# Mutating a minibinder against a TIGR02444 family protein

The target was a TIGR02444 family protein from Caulobacterales.

Target sequence: MRLWQWALEVYVRPSVAGACLSLQDGHGQNVPYLLWAAWRASEGRAADVKAAAQLVRRWDAEVGSPLRAIRRAIKPAWPGIDDGAREDFRNAVKDIELHGEKVLMESLEALSGEPGPALDVFDTLLEAARASGDPPRDGALRALSDALGGPAA

Starting binder: SKEEIIEEVKEFFDEILVKMLEKIYYYKRFYRADIEDDLEAAEESSSSSEEAARRLRRKRRRARRILREMIREYRIFRDFLRRILREITRILN

Co-folded model of the target and the binder:
């Protein structure tokens, strides 16, 4: 299955979305990157994980984080700017952020090898987290791994 | 070929379903995150009014209800398209 469709399907599960949000907010992890790592494991695809982590870091630094900063800066009312126009513009920024996540995942998919025997999801998530330079937070990664192995909600 | 027609129909159905899932993902990633950020900021600010916190909690409940409806609608439509695909496959074979 293509990564984008797979990621959208698993993210419907409250446990997956919750675990991803915890990893993002509590541990500085990139949700598209973690979903790619889990998808790669489920399909048994080889990857240069260090190159993937560098791509994610660069894309986030140059595109993702700046867009998020703009979105947050225009959340409150701005004197002299129409509230409706500001809110419409802010929703457009959110759409661009979503598209940026799709672009990143499709690029990570393109650098992934051919399907093979499934890899262990937790070990693959741990490898990905270590490649991003952060110390592993085993409990949070285990929660995501368990959520992906559970029944669809 | 029959196999090619079935695969083309499946791909078309998947495109429709992906659009519905993109809306659910957007809602979880961006809209609900805004509400949770607002609640966190209100709870960290001891000057926040109880009325403001109650409005945010109501907004969160409404957002959860909308999300459930989007997911229910997705599941119903997915199951409908799966039934259609099975019928097309049966007719062509």
């Amino acid at each position: 299955m293509r990564l984008w469709q797979w990621a959208l399907e698993v993210y419907v599960r409250p446990s997956v979305a919750g675990a991803c949000l915890s990893l993002q907010d509590g541990h500085g992890q990139n949700v598209p990157y973690l979903l790619w790592a889990a998808w790669r494991a489920s399909e048994g695809r080889a990857a240069d994980v260090k190159a993937a982590a560098q791509l994610v870091r660069r894309w986030d630094a140059e595109v993702g984080s700046p867009l998020r900063a703009i979105r947050r800066a225009i959340k409150p009312a701005w004197p002299g700017i129409d509230d409706g126009a500001r809110e419409d513009f802010r929703n457009a920024v959110k759409d661009i952020e979503l598209h940026g996540e799709k672009v990143l995942m499709e690029s990570l998919e393109a650098l992934s090898g051919e399907p093979g025997p499934a890899l262990d999801v937790f070990d693959t998530l741990l490898e990905a987290a270590r490649a991003s330079g952060d110390p592993p937070r085993d409990g949070a990664l285990r929660a995501l791994s368990d959520a992906l192995g559970g029944p669809a909600a | 070929s029959k196999e090619e027609i079935i695969e083309e129909v499946k791909e078309f159905f998947d495109e429709i379903l992906v659009k519905m899932l993109e809306k659910i993902y957007y809602y979880k990633r961006f809209y609900r995150a805004d509400i949770e950020d607002d609640l966190e900021a209100a709870e960290e600010s001891s000057s926040s009014s109880e009325e403001a916190a109650r409005r945010l909690r109501r907004k969160r409940r409404r957002a959860r209800r909308i999300l459930r409806e989007m997911i229910r609608e997705y599941r119903i439509f997915r199951d409908f398209l799966r039934r259609i695909l099975r019928e097309i496959t049966r007719i062509l074979n």

All structures and binding effects were computed, not measured.

## 1. Y26W/R29V/D37E/Y74W

This mutant was predicted to improve binding and became the parent sequence. In the binder's first helix, W26 added contact with target N91 and a hydrogen bond to D95, while the longer E37 paired with target K75 as well as R72. V29 gave up arginine's bonds to target Q24 and E101 but escaped a like charge, R68. In the second helix, W74 covered target E9 and V12. No mutation could be credited individually.

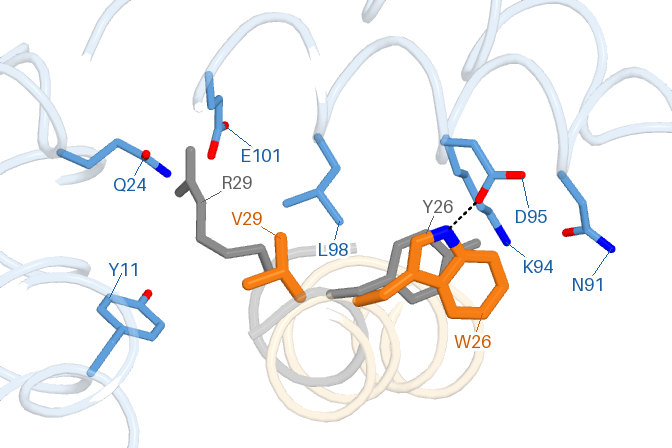
Y26W and R29V with target Y11, N91, D95 and E101; old side chains are gray, new ones orange and target residues blue. Only one of the repeated predictions is pictured each time, with dashes for its possible hydrogen bonds; only those that persist from model to model count as bonds in the text.

## 2. L21N/K28Q/V29N/I71M

The predicted effect was negative. Binder N21 kept target L8 but lost E9, and Q28 lacked lysine's hydrogen bonds to the backbone of target Y11 and V12. N29 gained a hydrogen bond to target Y11 and M71 still met V12, but these evidently did not compensate.

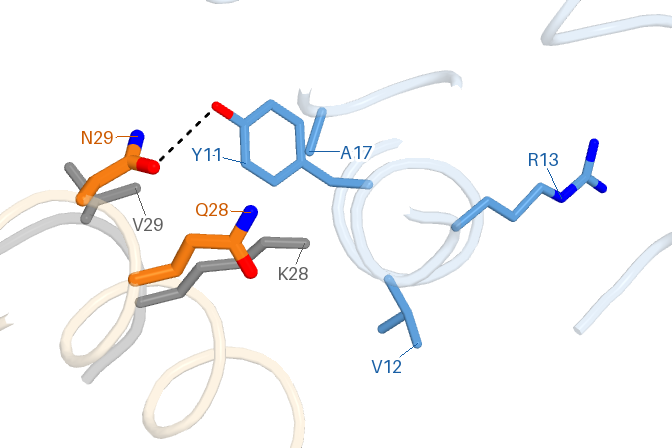
K28Q and V29N with target Y11, V12, R13 and A17.

## 3. L21V

L21V was predicted to impair binding severely. Leucine had rested against target L8 and E9, whereas valine met L8 and V12. The binder shifted, pulling its D14 and V18 away from target Q5. Leucine's extra reach probably kept the first helix seated.

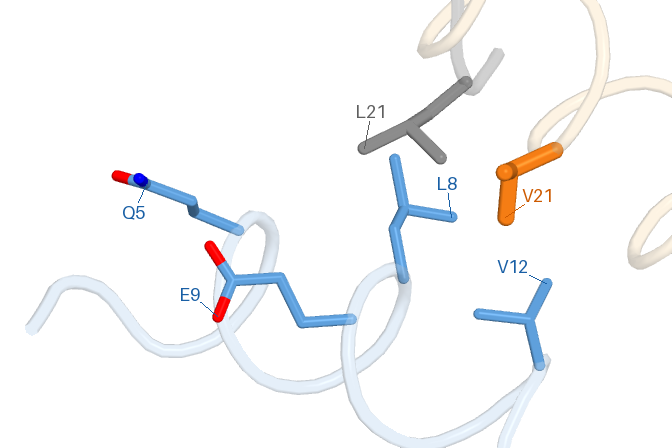
L21V with target Q5, L8, E9 and V12.

## 4. Y25W

Y25W came out far behind in the prediction. Tryptophan kept tyrosine's contacts with target L8, Y11, L98 and E101 and reached further, to residues including W4, P32 and M105. Yet the binder moved and again lost target Q5, suggesting that the larger ring fitted only by displacing the helix.

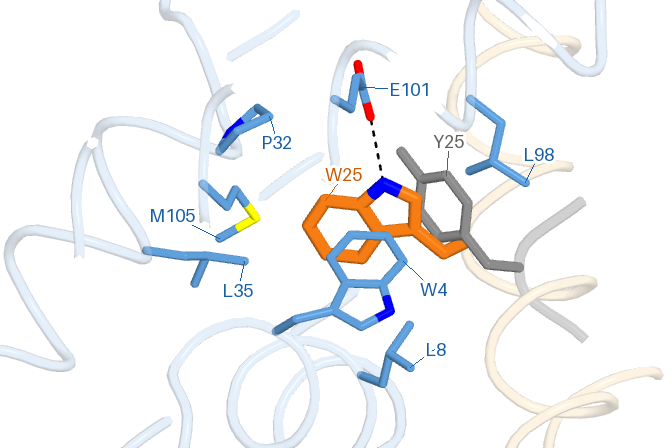
Y25W with target W4, L8, P32, L98, E101 and M105.

## 5. W26R

Predicted binding was essentially unchanged, and the parent sequence stayed. Arginine lost target L98 but lay along K94, hydrogen-bonded to the N91 backbone and formed a salt bridge with D95. These polar contacts apparently made up for the missing ring.

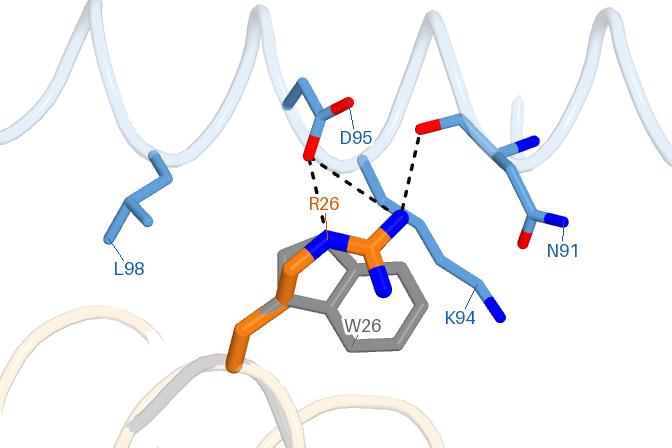
W26R with target N91, K94, D95 and L98.

## 6. W74N

This mutant was expected to be a weaker binder. Tryptophan had covered target E9 and V12, while the small, polar asparagine made no lasting contact. A new salt bridge from binder R78 to target E9 did not appear to replace that coverage.

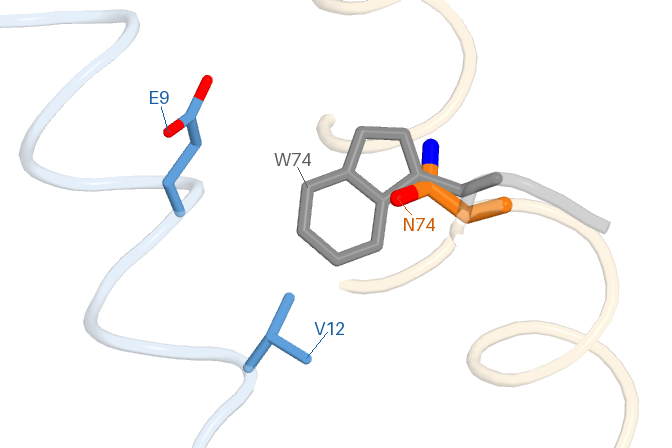
W74N with target E9 and V12.

## 7. V18I/W26Y/Y31E/W74Y

The prediction came out about level, so nothing was carried forward. Binder I18 still touched target Q5, while Y26 retained only K94. E31 added a salt bridge to target K94, and Y74 traded tryptophan's packing for a hydrogen bond to E9. Gains and losses may have cancelled.

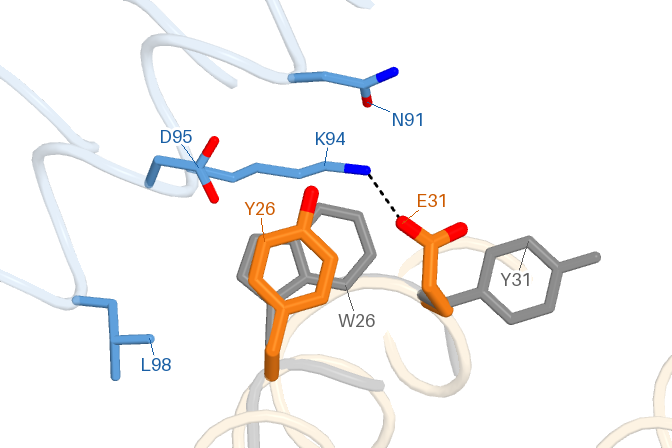
W26Y and Y31E with target N91, K94, D95 and L98.

## 8. W26Y

Alone, this reversion had no clear predicted effect and was not kept. Tyrosine stayed against target K94 without tryptophan's contacts to N91, D95 and L98. Those contacts therefore seemed dispensable, making Y26W an unlikely sole source of the first mutant's gain.

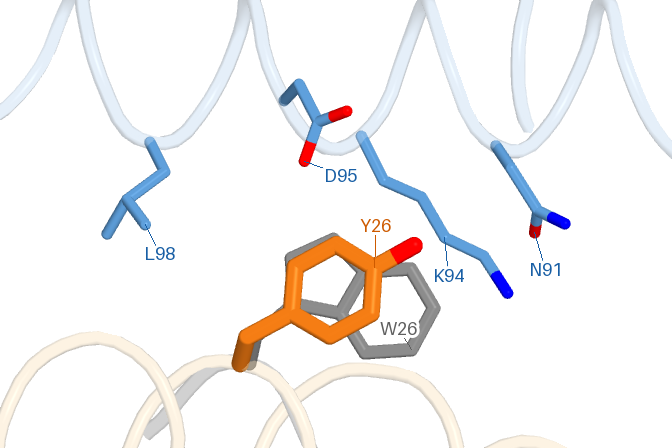
W26Y with target N91, K94, D95 and L98.

## 9. F30D

F30D was predicted to bind much more weakly. Phenylalanine had nestled against target R71, K94 and E97, charged residues whose side chains also offer hydrocarbon surface. Aspartate made just a salt bridge to K94, and the binder moved. Covering that surface probably mattered more than pairing a charge.

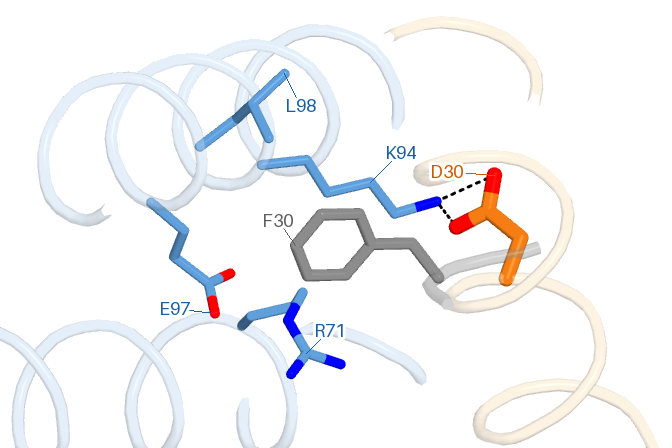
F30D with target R71, K94, E97 and L98.

## 10. V18Q/L21E/D38W/W74F

The predicted effect was strongly negative. Binder Q18 lost target Q5, and E21 placed a charge against the hydrophobic L8 and V12. W38 forfeited the salt bridge to target K75, while F74 kept only V12. The binder was displaced, as with L21V, though any of these mutations could have contributed.

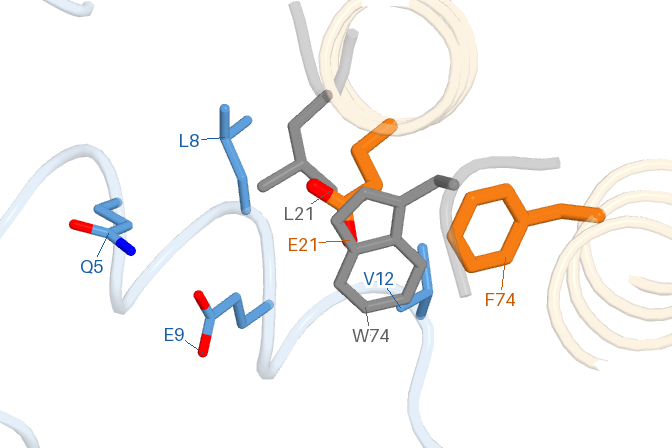
L21E and W74F with target Q5, L8, E9 and V12.

## 11. V18A/E22H/E37D/W74Y

This combination was expected to be a far weaker binder. H22 kept target L98 but lost glutamate's hydrogen bond to W4 and salt bridge to K102. The smaller A18 and Y74 only grazed the target, and D37 no longer reached its K75. The losses were too widespread to assign to one mutation.

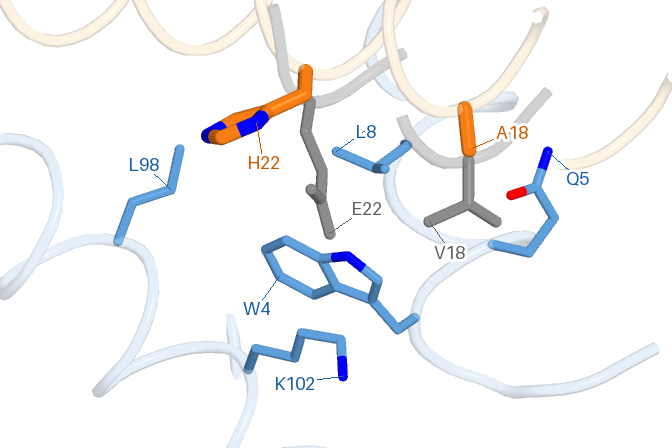
E22H and V18A with target W4, Q5, L8, L98 and K102.

## 12. W26D/D34Q/D38Q/R75F

These mutations were predicted to impair binding greatly, and no reliable bound arrangement emerged. Judging from the parent sequence, D34Q and D38Q removed charges facing target K75, R90 and K94, while W26D may have set an acid near target D95. R75F removed the side chain that hydrogen-bonded to the target's A153 backbone. The cause remained uncertain.

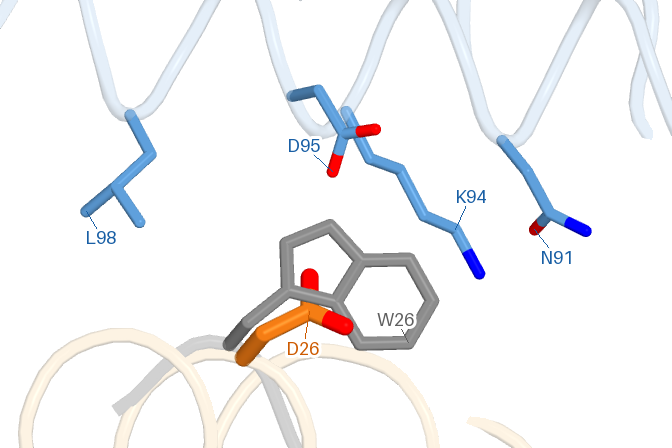
W26D with target N91, K94, D95 and L98.

## 13. A33P

A33P was predicted to bind more tightly and became the new parent sequence. Neither alanine nor proline made steady target contact, and binder E22 and W26 actually lost target K102 and L98, respectively. The contacts did not explain the gain. Proline might have shaped the backbone beside binder D34.

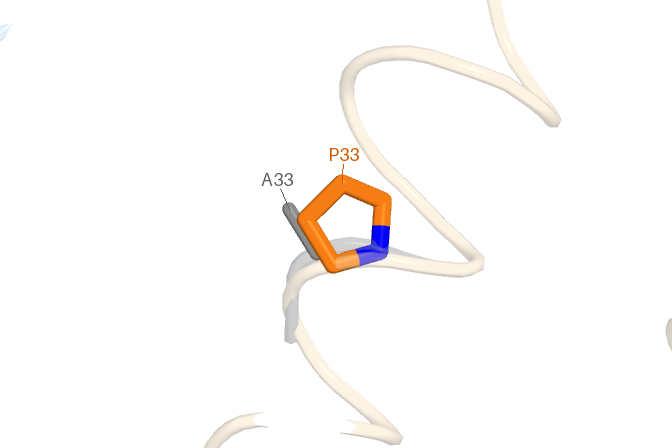
A33P, with no target residue close enough to be drawn.

## 14. D14N/L21F/V29M/R75V

Against the new parent sequence, this mutant came out far behind in the prediction. Binder N14 lost the hydrogen bond to target Q5, and the bulkier F21 met L8 and V12 instead of L8 and E9. M29 traded target Y11 for E101, and V75 made no lasting contact. Hydrophobicity alone may not have sufficed at position 21, but F21 was not tested separately.

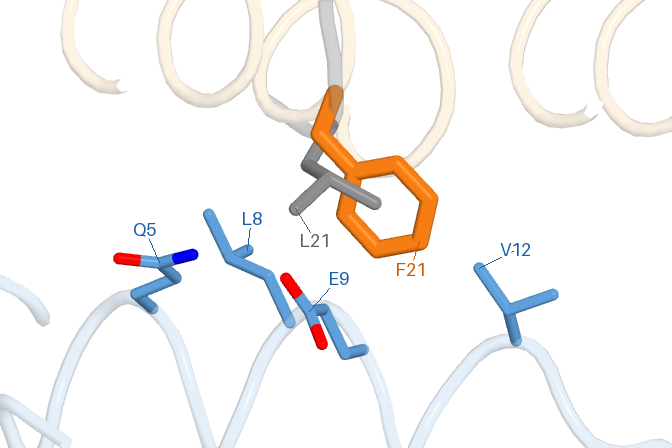
L21F with target Q5, L8, E9 and V12.

## 15. L21A/K28A/F30W/E37D

Here too, the predicted effect was strongly negative. Binder A21 only brushed target L8 and V12, A28 lost lysine's hydrogen bonds, and W30 found no steady contact. In the repositioned complex, D37 paired with target R68, R71, R72 and R90. These salt bridges apparently could not offset the lost packing.

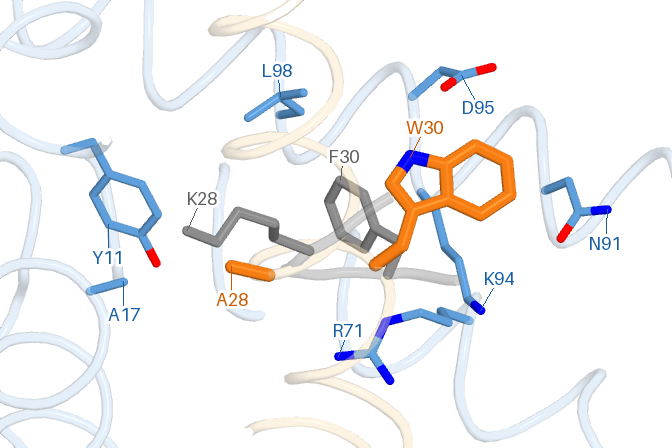
F30W and K28A with target Y11, A17, R71 and K94.

## 16. L21T

L21T was predicted to weaken binding sharply. Threonine touched target V12 but neither L8 nor E9, and the binder slid away from Q5. Like valine, it is short and branches close to the backbone, so it probably could not fill leucine's place.

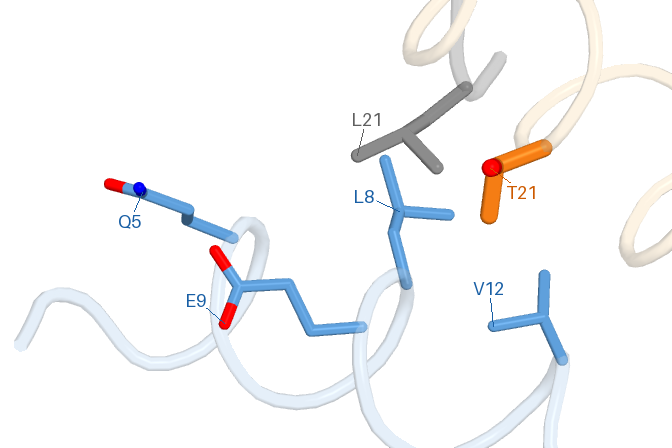
L21T with target Q5, L8, E9 and V12.

## 17. K28I

The predicted effect was neutral, and lysine was retained. Isoleucine stayed against target Y11 without hydrogen-bonding to the Y11 and V12 backbone. Those bonds thus seemed replaceable, and their loss may have mattered little in the earlier combinations.

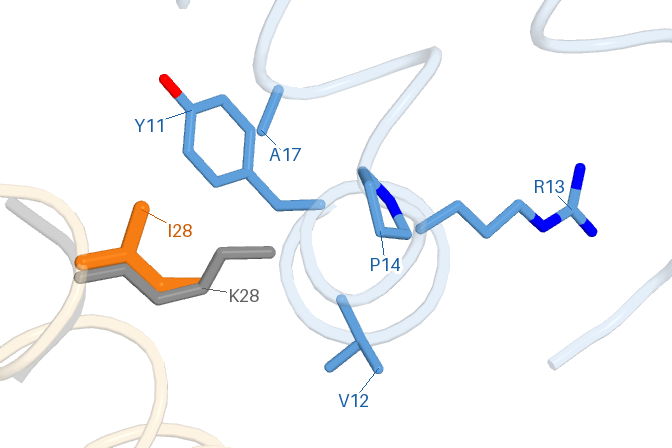
K28I with target Y11, V12, R13, P14 and A17.

## 18. D34N

D34N was expected to be a weaker binder. Aspartate had formed salt bridges with target K75, R90 and K94, whereas asparagine offered only hydrogen bonds to K75 and R90. Their similar shapes pointed to the negative charge as what suited this basic patch.

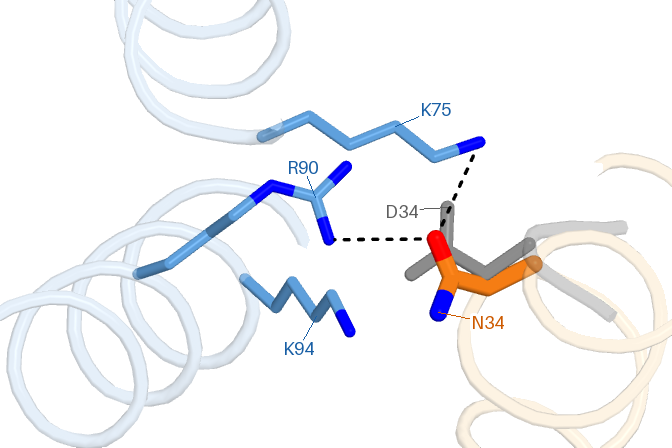
D34N with target K75, R90 and K94.

## What the predictions favored

The best design carried Y26W/R29V/A33P/D37E/Y74W and was predicted, with a confidently modelled interface, to bind much more tightly than the starting binder.

Final sequence: SKEEIIEEVKEFFDEILVKMLEKIYWYKVFYRPDIEEDLEAAEESSSSSEEAARRLRRKRRRARRILREMIREWRIFRDFLRRILREITRILN

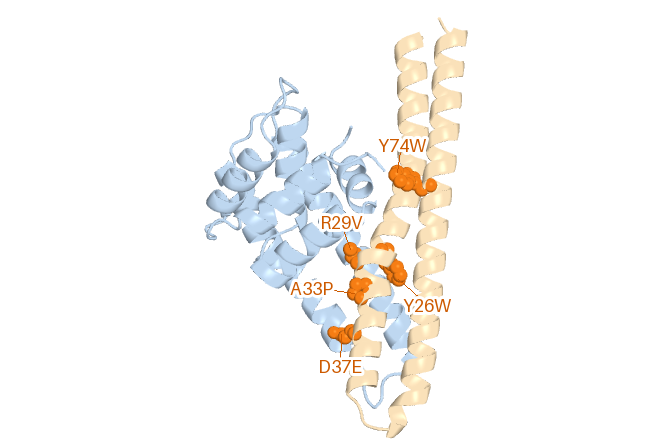
The final complex, with the target pale blue, the binder pale orange and side chains that differ from the start as orange spheres.

The predictions favored closely fitting side chains on the binder's first helix: leucine at 21 against target L8 and E9, tyrosine at 25 against L8, Y11, L98 and E101, and phenylalanine at 30 against R71, K94 and E97. The target's basic patch called for a negative charge at binder 34, accompanied by E37 and D38 near target R72 and K75. Binder D14, V18 and E22 met target Q5 and W4, though their importance was never isolated.

A large aromatic at binder 74 suited target E9 and V12, and proline at 33 was favored without touching the target. Binder position 26 accepted tryptophan, tyrosine or arginine, and 28 accepted lysine or isoleucine.

The predictions argued against shortening binder L21, enlarging Y25, replacing F30 or W74 with a small polar residue, or neutralizing D34. New contacts did not compensate when the binder moved out of position.